The target is a YybH family protein from an unclassified Micromonospora.

Target sequence: MTSAHLREPADDVEEVAALQQEWILGWDKRENETLRPFREVFDRYYDFDAPVILYDDFDPQRRVFRAVRDYAAAFWPGFAQLRSAAHAIETPPEVIVEGNLAATRMVFIAVLAQPDGTVVATRATNSQVWRRIDGMGWRIVRDHTSVDAITVDEAMAVFPAQG

Starting binder sequence: DEELERLFGLDDDDDDSEDSRRKRETYKELKKAVEEFKAKGGSTVREFRKIAAKHYAKLEKKHGSIYFFPFFFMLLKMIKFLFR

Here is the predicted structure of the unmutated complex.
């Protein structure tokens, strides 16, 4: 569908908020799922040829990644070894758009399981900067994710009720 | 230390799986981080994470990033244990 009107700031807020939520849910892994390559899953969220600044407390080495390929290489092989990963959004994205830049803040829950069934649950404060790039749309250029451990019971309270 | 081994599921010495081997190697390295943290008189999660980061870097250099989540899991549980 082609838009026939000029873009409004509220349209960009809604678009970036939806993209950030889709982005974190792209980190879901069902049990026994063979993961696609990182780029196949996340190509629409990054410009792999552009510099970035990505920090994520999940990284035990606490690195700042300046290229998406380095971020992917650090995370994806280990992530593929997980039994499962499930994410839930606790606080939906709060988005400020100024022209071609958007700043966001979201709080999400991650429940991760190793092959032996060992589980950890975390609450993450996720702040991102997105840039709208001609011909590509909105892409993540900065990320800071802080992570706290929580109990599984606390985490499961955020997931939708199973009905 | 038996409490820690139970916490991390390391009390079955007969398990030779690759997952079990990675957990045992991760525990050995994380334990060195705890010893270094205590020797330096550390008191905060931030200080412990900084030391633990150096120890994870050793595992990643030697074995690649397949140790990422085994280390992360134990790191979080060790933090909960040390700072409760």
């Amino acid at each position: 569908m082609t838009s026939a009107h000029l873009r409004e700031p509220a349209d960009d807020v809604e678009e970036v908020a939806a993209l950030q939520q889709e982005w974190i849910l792209g980190w879901d892994k069902r049990e026994n799922e063979t993961l696609r390559p990182f780029r196949e899953v996340f190509d629409r969220y990054y410009d792999f040829d552009a510099p970035v600044i990505l920090y994520d407390d999940f990284d035990p080495q606490r690195r700042v990644f300046r290229a998406v390929r380095d971020y992917a290489a650090a995370f994806w092989p280990g992530f593929a070894q997980l039994r499962s990963a499930a994410h839930a959004i606790e606080t939906p994205p709060e988005v400020i758009v100024e022209g071609n830049l958007a700043a966001t803040r979201m709080v999400f829950i991650a429940v991760l399981a190793q092959p032996d069934g060992t589980v950890v649950a975390t609450r993450a404060t996720n702040s991102q900067v997105w840039r709208r790039i001609d011909g590509m749309g909105w892409r993540i250029v900065r990320d800071h994710t802080s992570v706290d451990a929580i109990t599984v019971d606390e985490a499961m309270a955020v997931f939708p009720a199973q009905g | 230390d038996e409490e820690l081994e139970r916490l991390f599921g390391l009390d079955d010495d007969d398990d030779d799986s690759e997952d079990s081997r990675r957990k045992r190697e991760t525990y050995k390295e994380l334990k060195k981080a705890v010893e270094e943290f205590k020797a330096k008189g550390g008191s905060t999660v931030r200080e412990f994470r900084k030391i633990a980061a150096k120890h994870y870097a050793k595992l990643e250099k030697k074995h690649g990033s397949i140790y990422f989540f085994p280390f992360f899991f134990m790191l979080l549980k060790m933090i909960k244990f040390l700072f409760r």

All structures and changes in binding described here are computed predictions, with no measurement to confirm them.

What do R46Y, F72H and K77E do to the starting binder? Its Arg46 lies near the target's like-charged Arg62, Phe72 rests against target Phe58 and Thr122, and Lys77 grazes target Thr118.

Predicted affinity is lower, so the starting design remains the incumbent. His72 hydrogen-bonds to the target's Phe58 backbone but leaves Thr122, Tyr46 only brushes target Arg62, and Glu77 has no stable partner. No one replacement can be blamed.

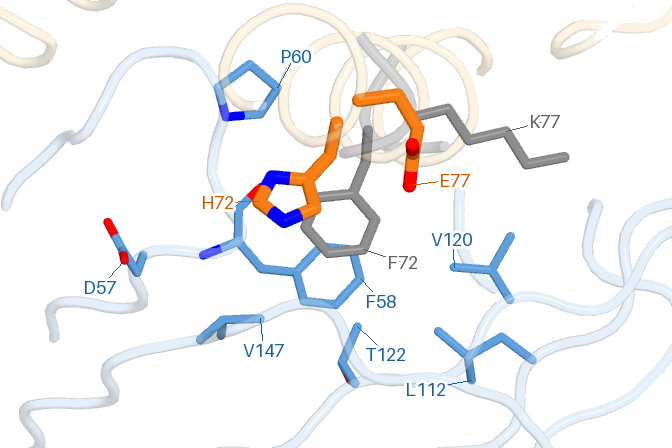
F72H and K77E near target Asp57, Phe58 and Thr122, with old side chains gray, new ones orange and target residues blue. Here and below, any dashes link polar atoms that lie close in one sampled model; the discussion ignores those that don't recur across predictions.

What about F72R alone, replacing the ring on binder helix 4 that meets target Phe58 and Thr122?

This design is predicted to bind more tightly and becomes the incumbent. Arg72 lies against target Phe58 and Pro60, hydrogen-bonds to the backbones of Asp57 and Phe58, and forms a salt bridge with Asp57. Arginine probably suits this site because its long stem preserves packing while its charged tip reaches polar partners.

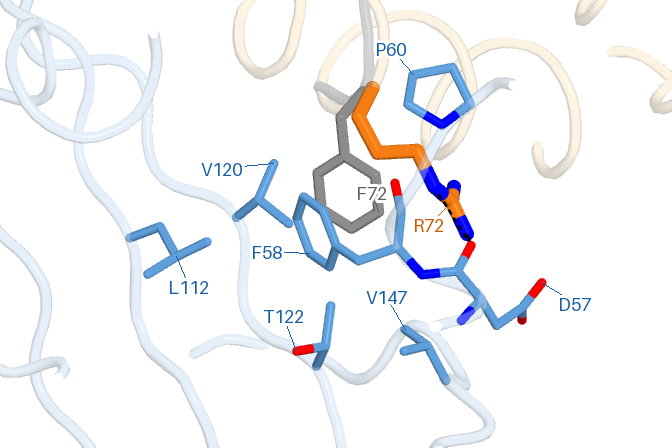
F72R with target Asp57, Phe58, Pro60 and Thr122.

How does reversing that replacement, R72F, fare alongside R49L and F68A? Binder Arg49 pairs with target Asp57, bonds to the Asp57 and Asp59 backbones and leans on Arg62. Binder Phe68 nestles among target Phe58, Asp59, Pro60, Ala74 and Phe75.

Predicted affinity is much lower. Leu49 and Ala68 hardly reach the target, while Phe72 touches target Phe58 and Val147 without polar bonds. Losing hydrogen bonds and aromatic packing together likely explains the drop.

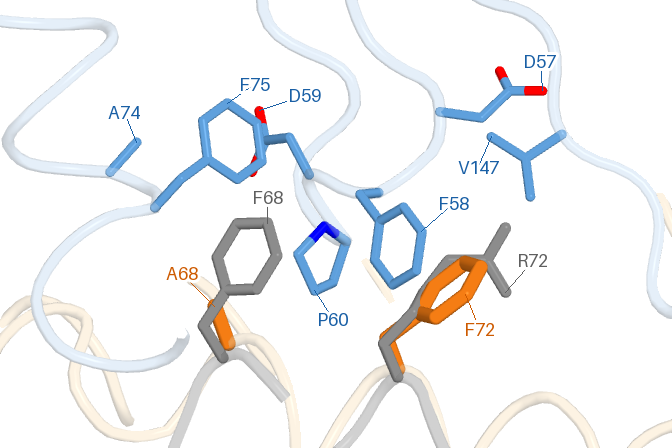
R72F and F68A with target Phe58, Pro60, Ala74 and Val147.

What if F68Y alters the ring beside target Ala74 and Phe75, while R72V replaces the arginine bonded to target Asp57 and Phe58?

The pair is predicted to be deleterious. Tyr68 gains a hydrogen bond to the target's Asp59 backbone but leaves Ala74. Val72 still touches target Phe58 and Pro60, yet cannot make arginine's polar bonds, which may account for part of the loss.

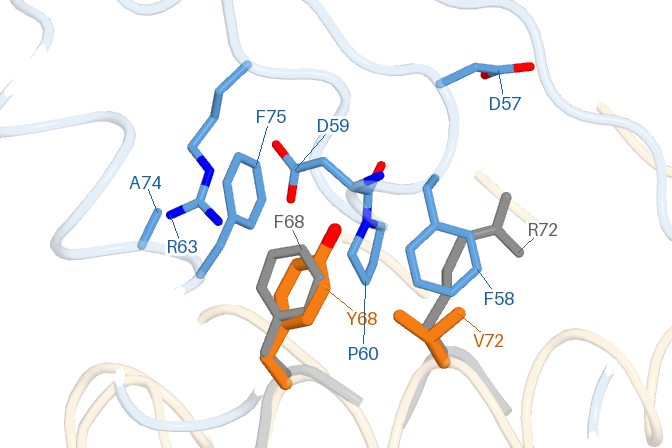
F68Y and R72V with target Asp57, Phe58, Asp59 and Pro60.

What follows from A53L, P70N and R72M? Binder Ala53 touches target Gln61, Pro70 skims target Gln114, and Arg72 holds target Asp57 and Phe58.

This design is predicted to bind far more weakly. It cannot be placed reliably on the target, so there are no contacts to explain the result.

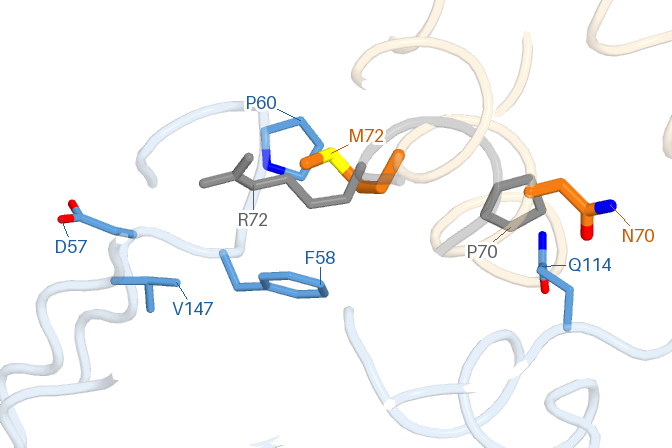
R72M and P70N with target Asp57, Phe58 and Gln114.

How do K23S, R49W and Y56N compare with the incumbent? Binder Lys23 forms a salt bridge with target Asp116, Arg49 bonds to target Asp57 and Asp59, and Tyr56 covers target Pro60 and Gln61.

Together they are predicted to be strongly deleterious. Trp49 hydrogen-bonds to the target's Pro60 backbone and Asn56 to target Gln61, while Ser23 makes no lasting contact. The new bonds apparently cannot make up for those lost to the target's aspartates.

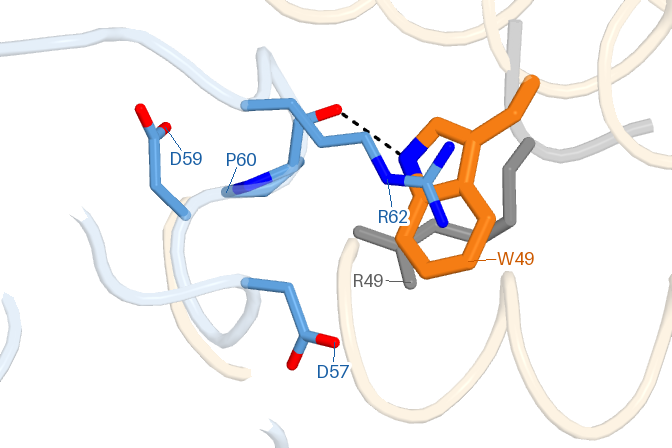
R49W with target Asp57, Asp59, Pro60 and Arg62.

What happens with Y56D and I66S, where the binder's tyrosine lies over target Pro60 and Gln61 and its loop isoleucine brushes target Gly78 and Gln81?

Predicted affinity is far lower. Asp56 hydrogen-bonds to target Gln61 but brings a negative charge close to Asp59, and Ser66 only grazes target Gln81. Binder Arg49 and Ser65 also lose bonds to the target backbone. Charge repulsion is a plausible cause, though neither replacement is tested alone.

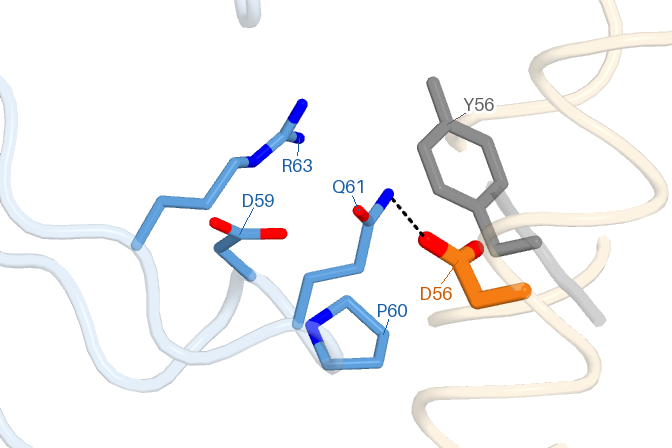
Y56D with target Asp59, Pro60 and Gln61.

What does R49S do by itself, at the helix 3 position that bonds to target Asp57 and Asp59?

The binder is predicted to bind much more weakly. Ser49 has no steady partner, and binder Arg72 also loses its bonds to target Asp57. This suggests that Arg49 both grips the acidic loop and helps position the other arginine.

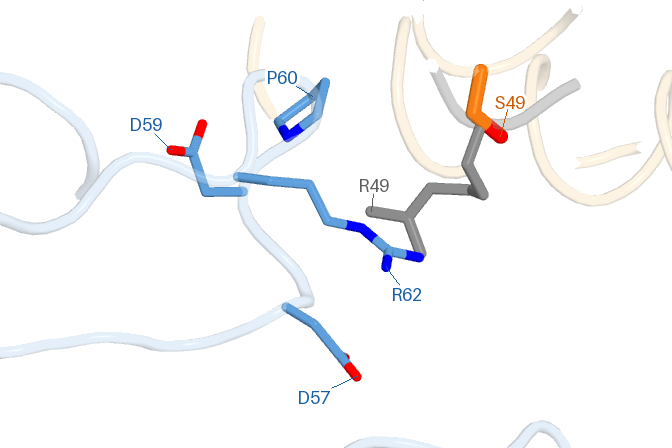
R49S with target Asp57, Asp59 and Arg62.

And R49M, which puts a long, uncharged side chain in place of the arginine holding those same aspartates?

Here too, predicted affinity is much lower. Met49 merely skims target Arg62, and binder Arg72 loses its salt bridge to target Asp57. Length alone seems insufficient without arginine's charge and hydrogen-bond donors.

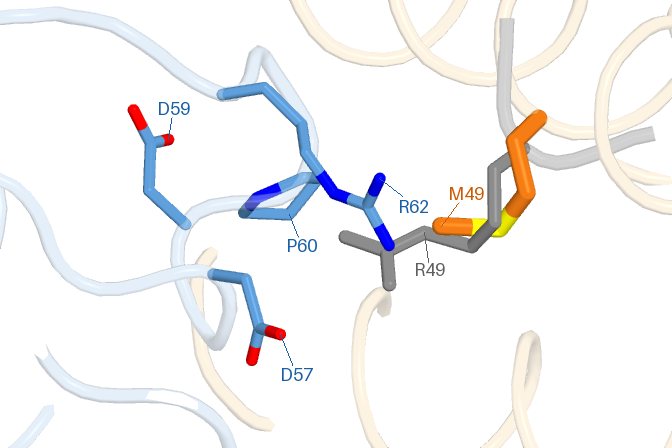
R49M with target Asp57, Asp59 and Arg62.

What comes of R22Q, P70L and L76Q? These binder residues make only glancing contact: Arg22 with target Gln81, Pro70 with target Gln114, and Leu76 with target Val120, Thr122 and Ala149.

The combination is predicted to be beneficial, and all three join F72R in the incumbent. Gln76 settles against target Ala149 and binder Ser65 gains a backbone hydrogen bond with target Gly78, while Gln22 and Leu70 stay peripheral. However, binder Arg49 and Arg72 lose their salt bridges to target Asp57, so the contacts explain the gain only in part.

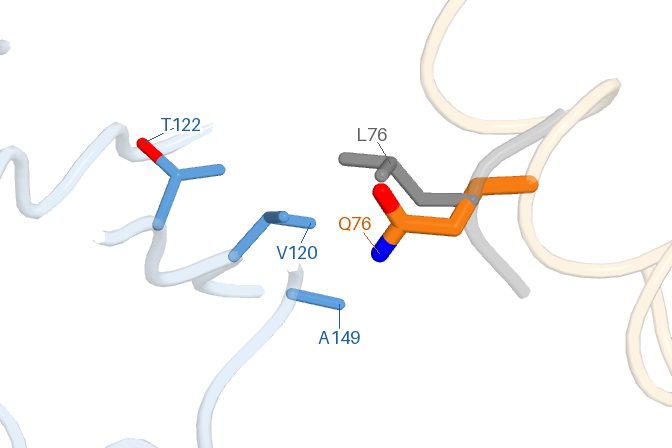
L76Q with target Val120, Thr122 and Ala149.

How does the binder respond to D19F and A53G, given that its Asp19 touches target Pro115 and its Ala53 touches target Gln61?

Predicted affinity is higher, and both replacements are carried forward. Phe19, on helix 2, spreads across target Gln114, Pro115 and Asp116. Gly53 makes little contact, and binder Arg49 regains its salt bridge with target Asp57. The ring's broader coverage of the loop may drive the gain, although its effect is not isolated.

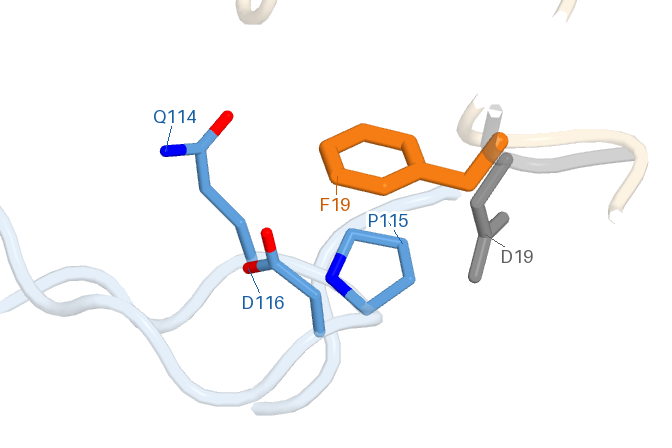
D19F with target Gln114, Pro115 and Asp116.

What is the effect of E60S, replacing a binder glutamate that hydrogen-bonds to target Gln61 and forms a salt bridge with target Arg63?

It is predicted to be neutral, and the incumbent stays. Ser60 keeps neither interaction. Perhaps those bonds are worth little because water competes for the same polar groups.

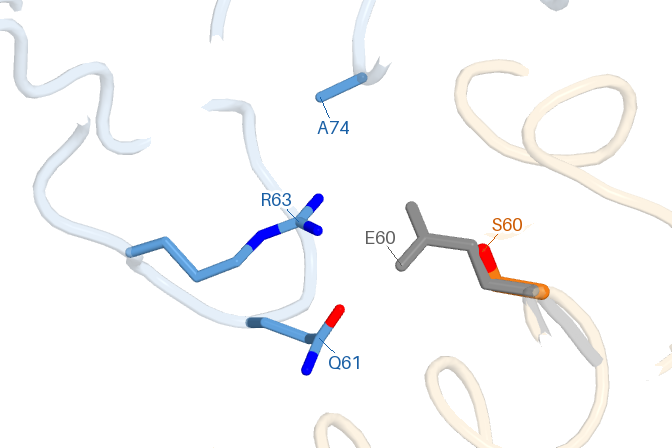
E60S with target Gln61 and Arg63.

Where do S65T, L70A and F71W lead? Binder Ser65 bonds to the target backbone at Ala73, Ala74 and Gly78, Leu70 grazes target Gln114, and Phe71 rests on target Pro60.

The design is predicted to bind more weakly. Thr65 keeps only the hydrogen bond to target Ala73, while Ala70 and Trp71 have the same partners as their predecessors. Threonine's branch may disturb the loop's fit, but the other replacements could contribute.

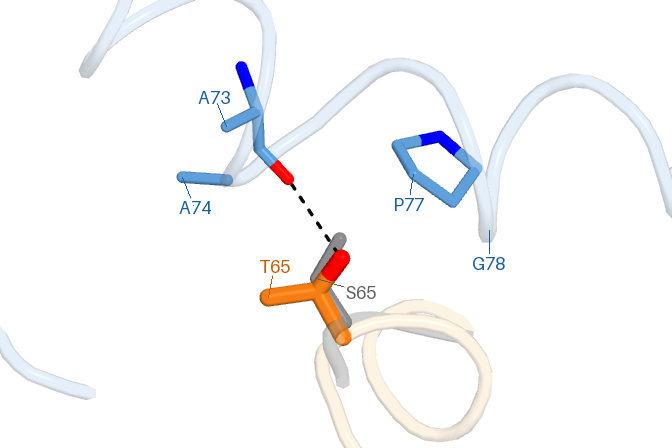
S65T with target Ala73, Ala74 and Gly78.

What about F19W, E60Y and Q76D? Binder Phe19 covers target Gln114 through Asp116, Glu60 bonds to target Gln61 and Arg63, and Gln76 meets target Ala149.

This set is predicted to be deleterious. Trp19 covers the same loop, but Tyr60 makes only faint contact, Asp76 loses its partner, and binder Arg49 releases target Asp57 and Asp59. That indirect loss may matter most, given the earlier designs at position 49.

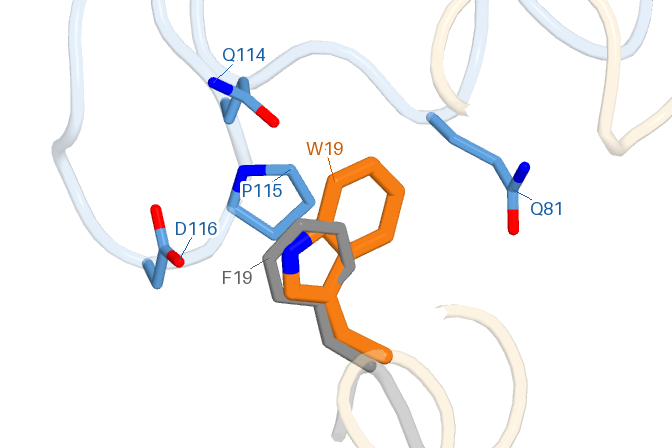
F19W with target Gln114, Pro115 and Asp116.

How do F68M, F69W and F73L affect the aromatic face of binder helix 4? All three rings touch target Phe58. Among other target residues, Phe68 also meets Phe75, Phe69 meets Phe79, and Phe73 meets Leu82 and Val120.

Predicted affinity is about unchanged, so the incumbent is kept. Met68 loses target Phe58 and Leu73 loses target Leu82, while Trp69 reaches target Trp27 and bonds to the Phe75 backbone. Gains and losses may balance on a patch that accepts several hydrophobic shapes.

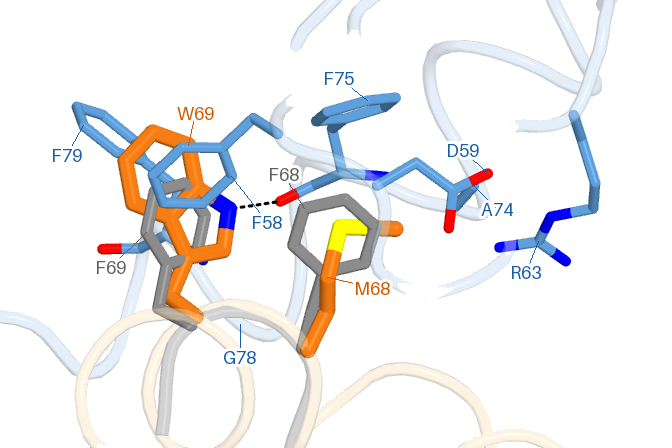
F69W and F68M with target Phe58, Phe75 and Phe79.

Which design is best overall?

The one carrying D19F, R22Q, A53G, P70L, F72R and L76Q. It has a confidently modelled interface and is predicted to bind far more tightly than the start.

Final binder sequence: DEELERLFGLDDDDDDSEFSRQKRETYKELKKAVEEFKAKGGSTVREFRKIAGKHYAKLEKKHGSIYFFLFRFMLQKMIKFLFR

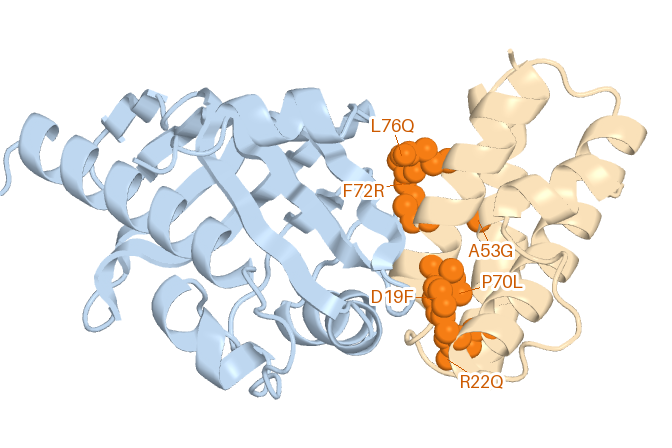
The final complex, with the target pale blue, the binder pale orange and side chains that differ from the start as orange spheres.

What does this target want from a binder?

The predictions favor arginines at binder positions 49 and 72, facing the target loop from Asp57 to Asp59. Single replacements support both, although the final Arg72 bonds to backbone without a salt bridge. They also favor large hydrophobic side chains at 68, 69 and 73, over the patch around target Phe58, Phe79 and Leu112.

Less certainly, since the evidence comes from combined replacements, they favor a binder with an aromatic ring at 19, lysine at 23, tyrosine at 56, serine at 65 and glutamine at 76. Its Glu60 appears dispensable. The predictions argue against replacing either arginine with an uncharged residue, and more tentatively against shrinking position 68 to alanine or placing an acid at 56 beside target Asp59.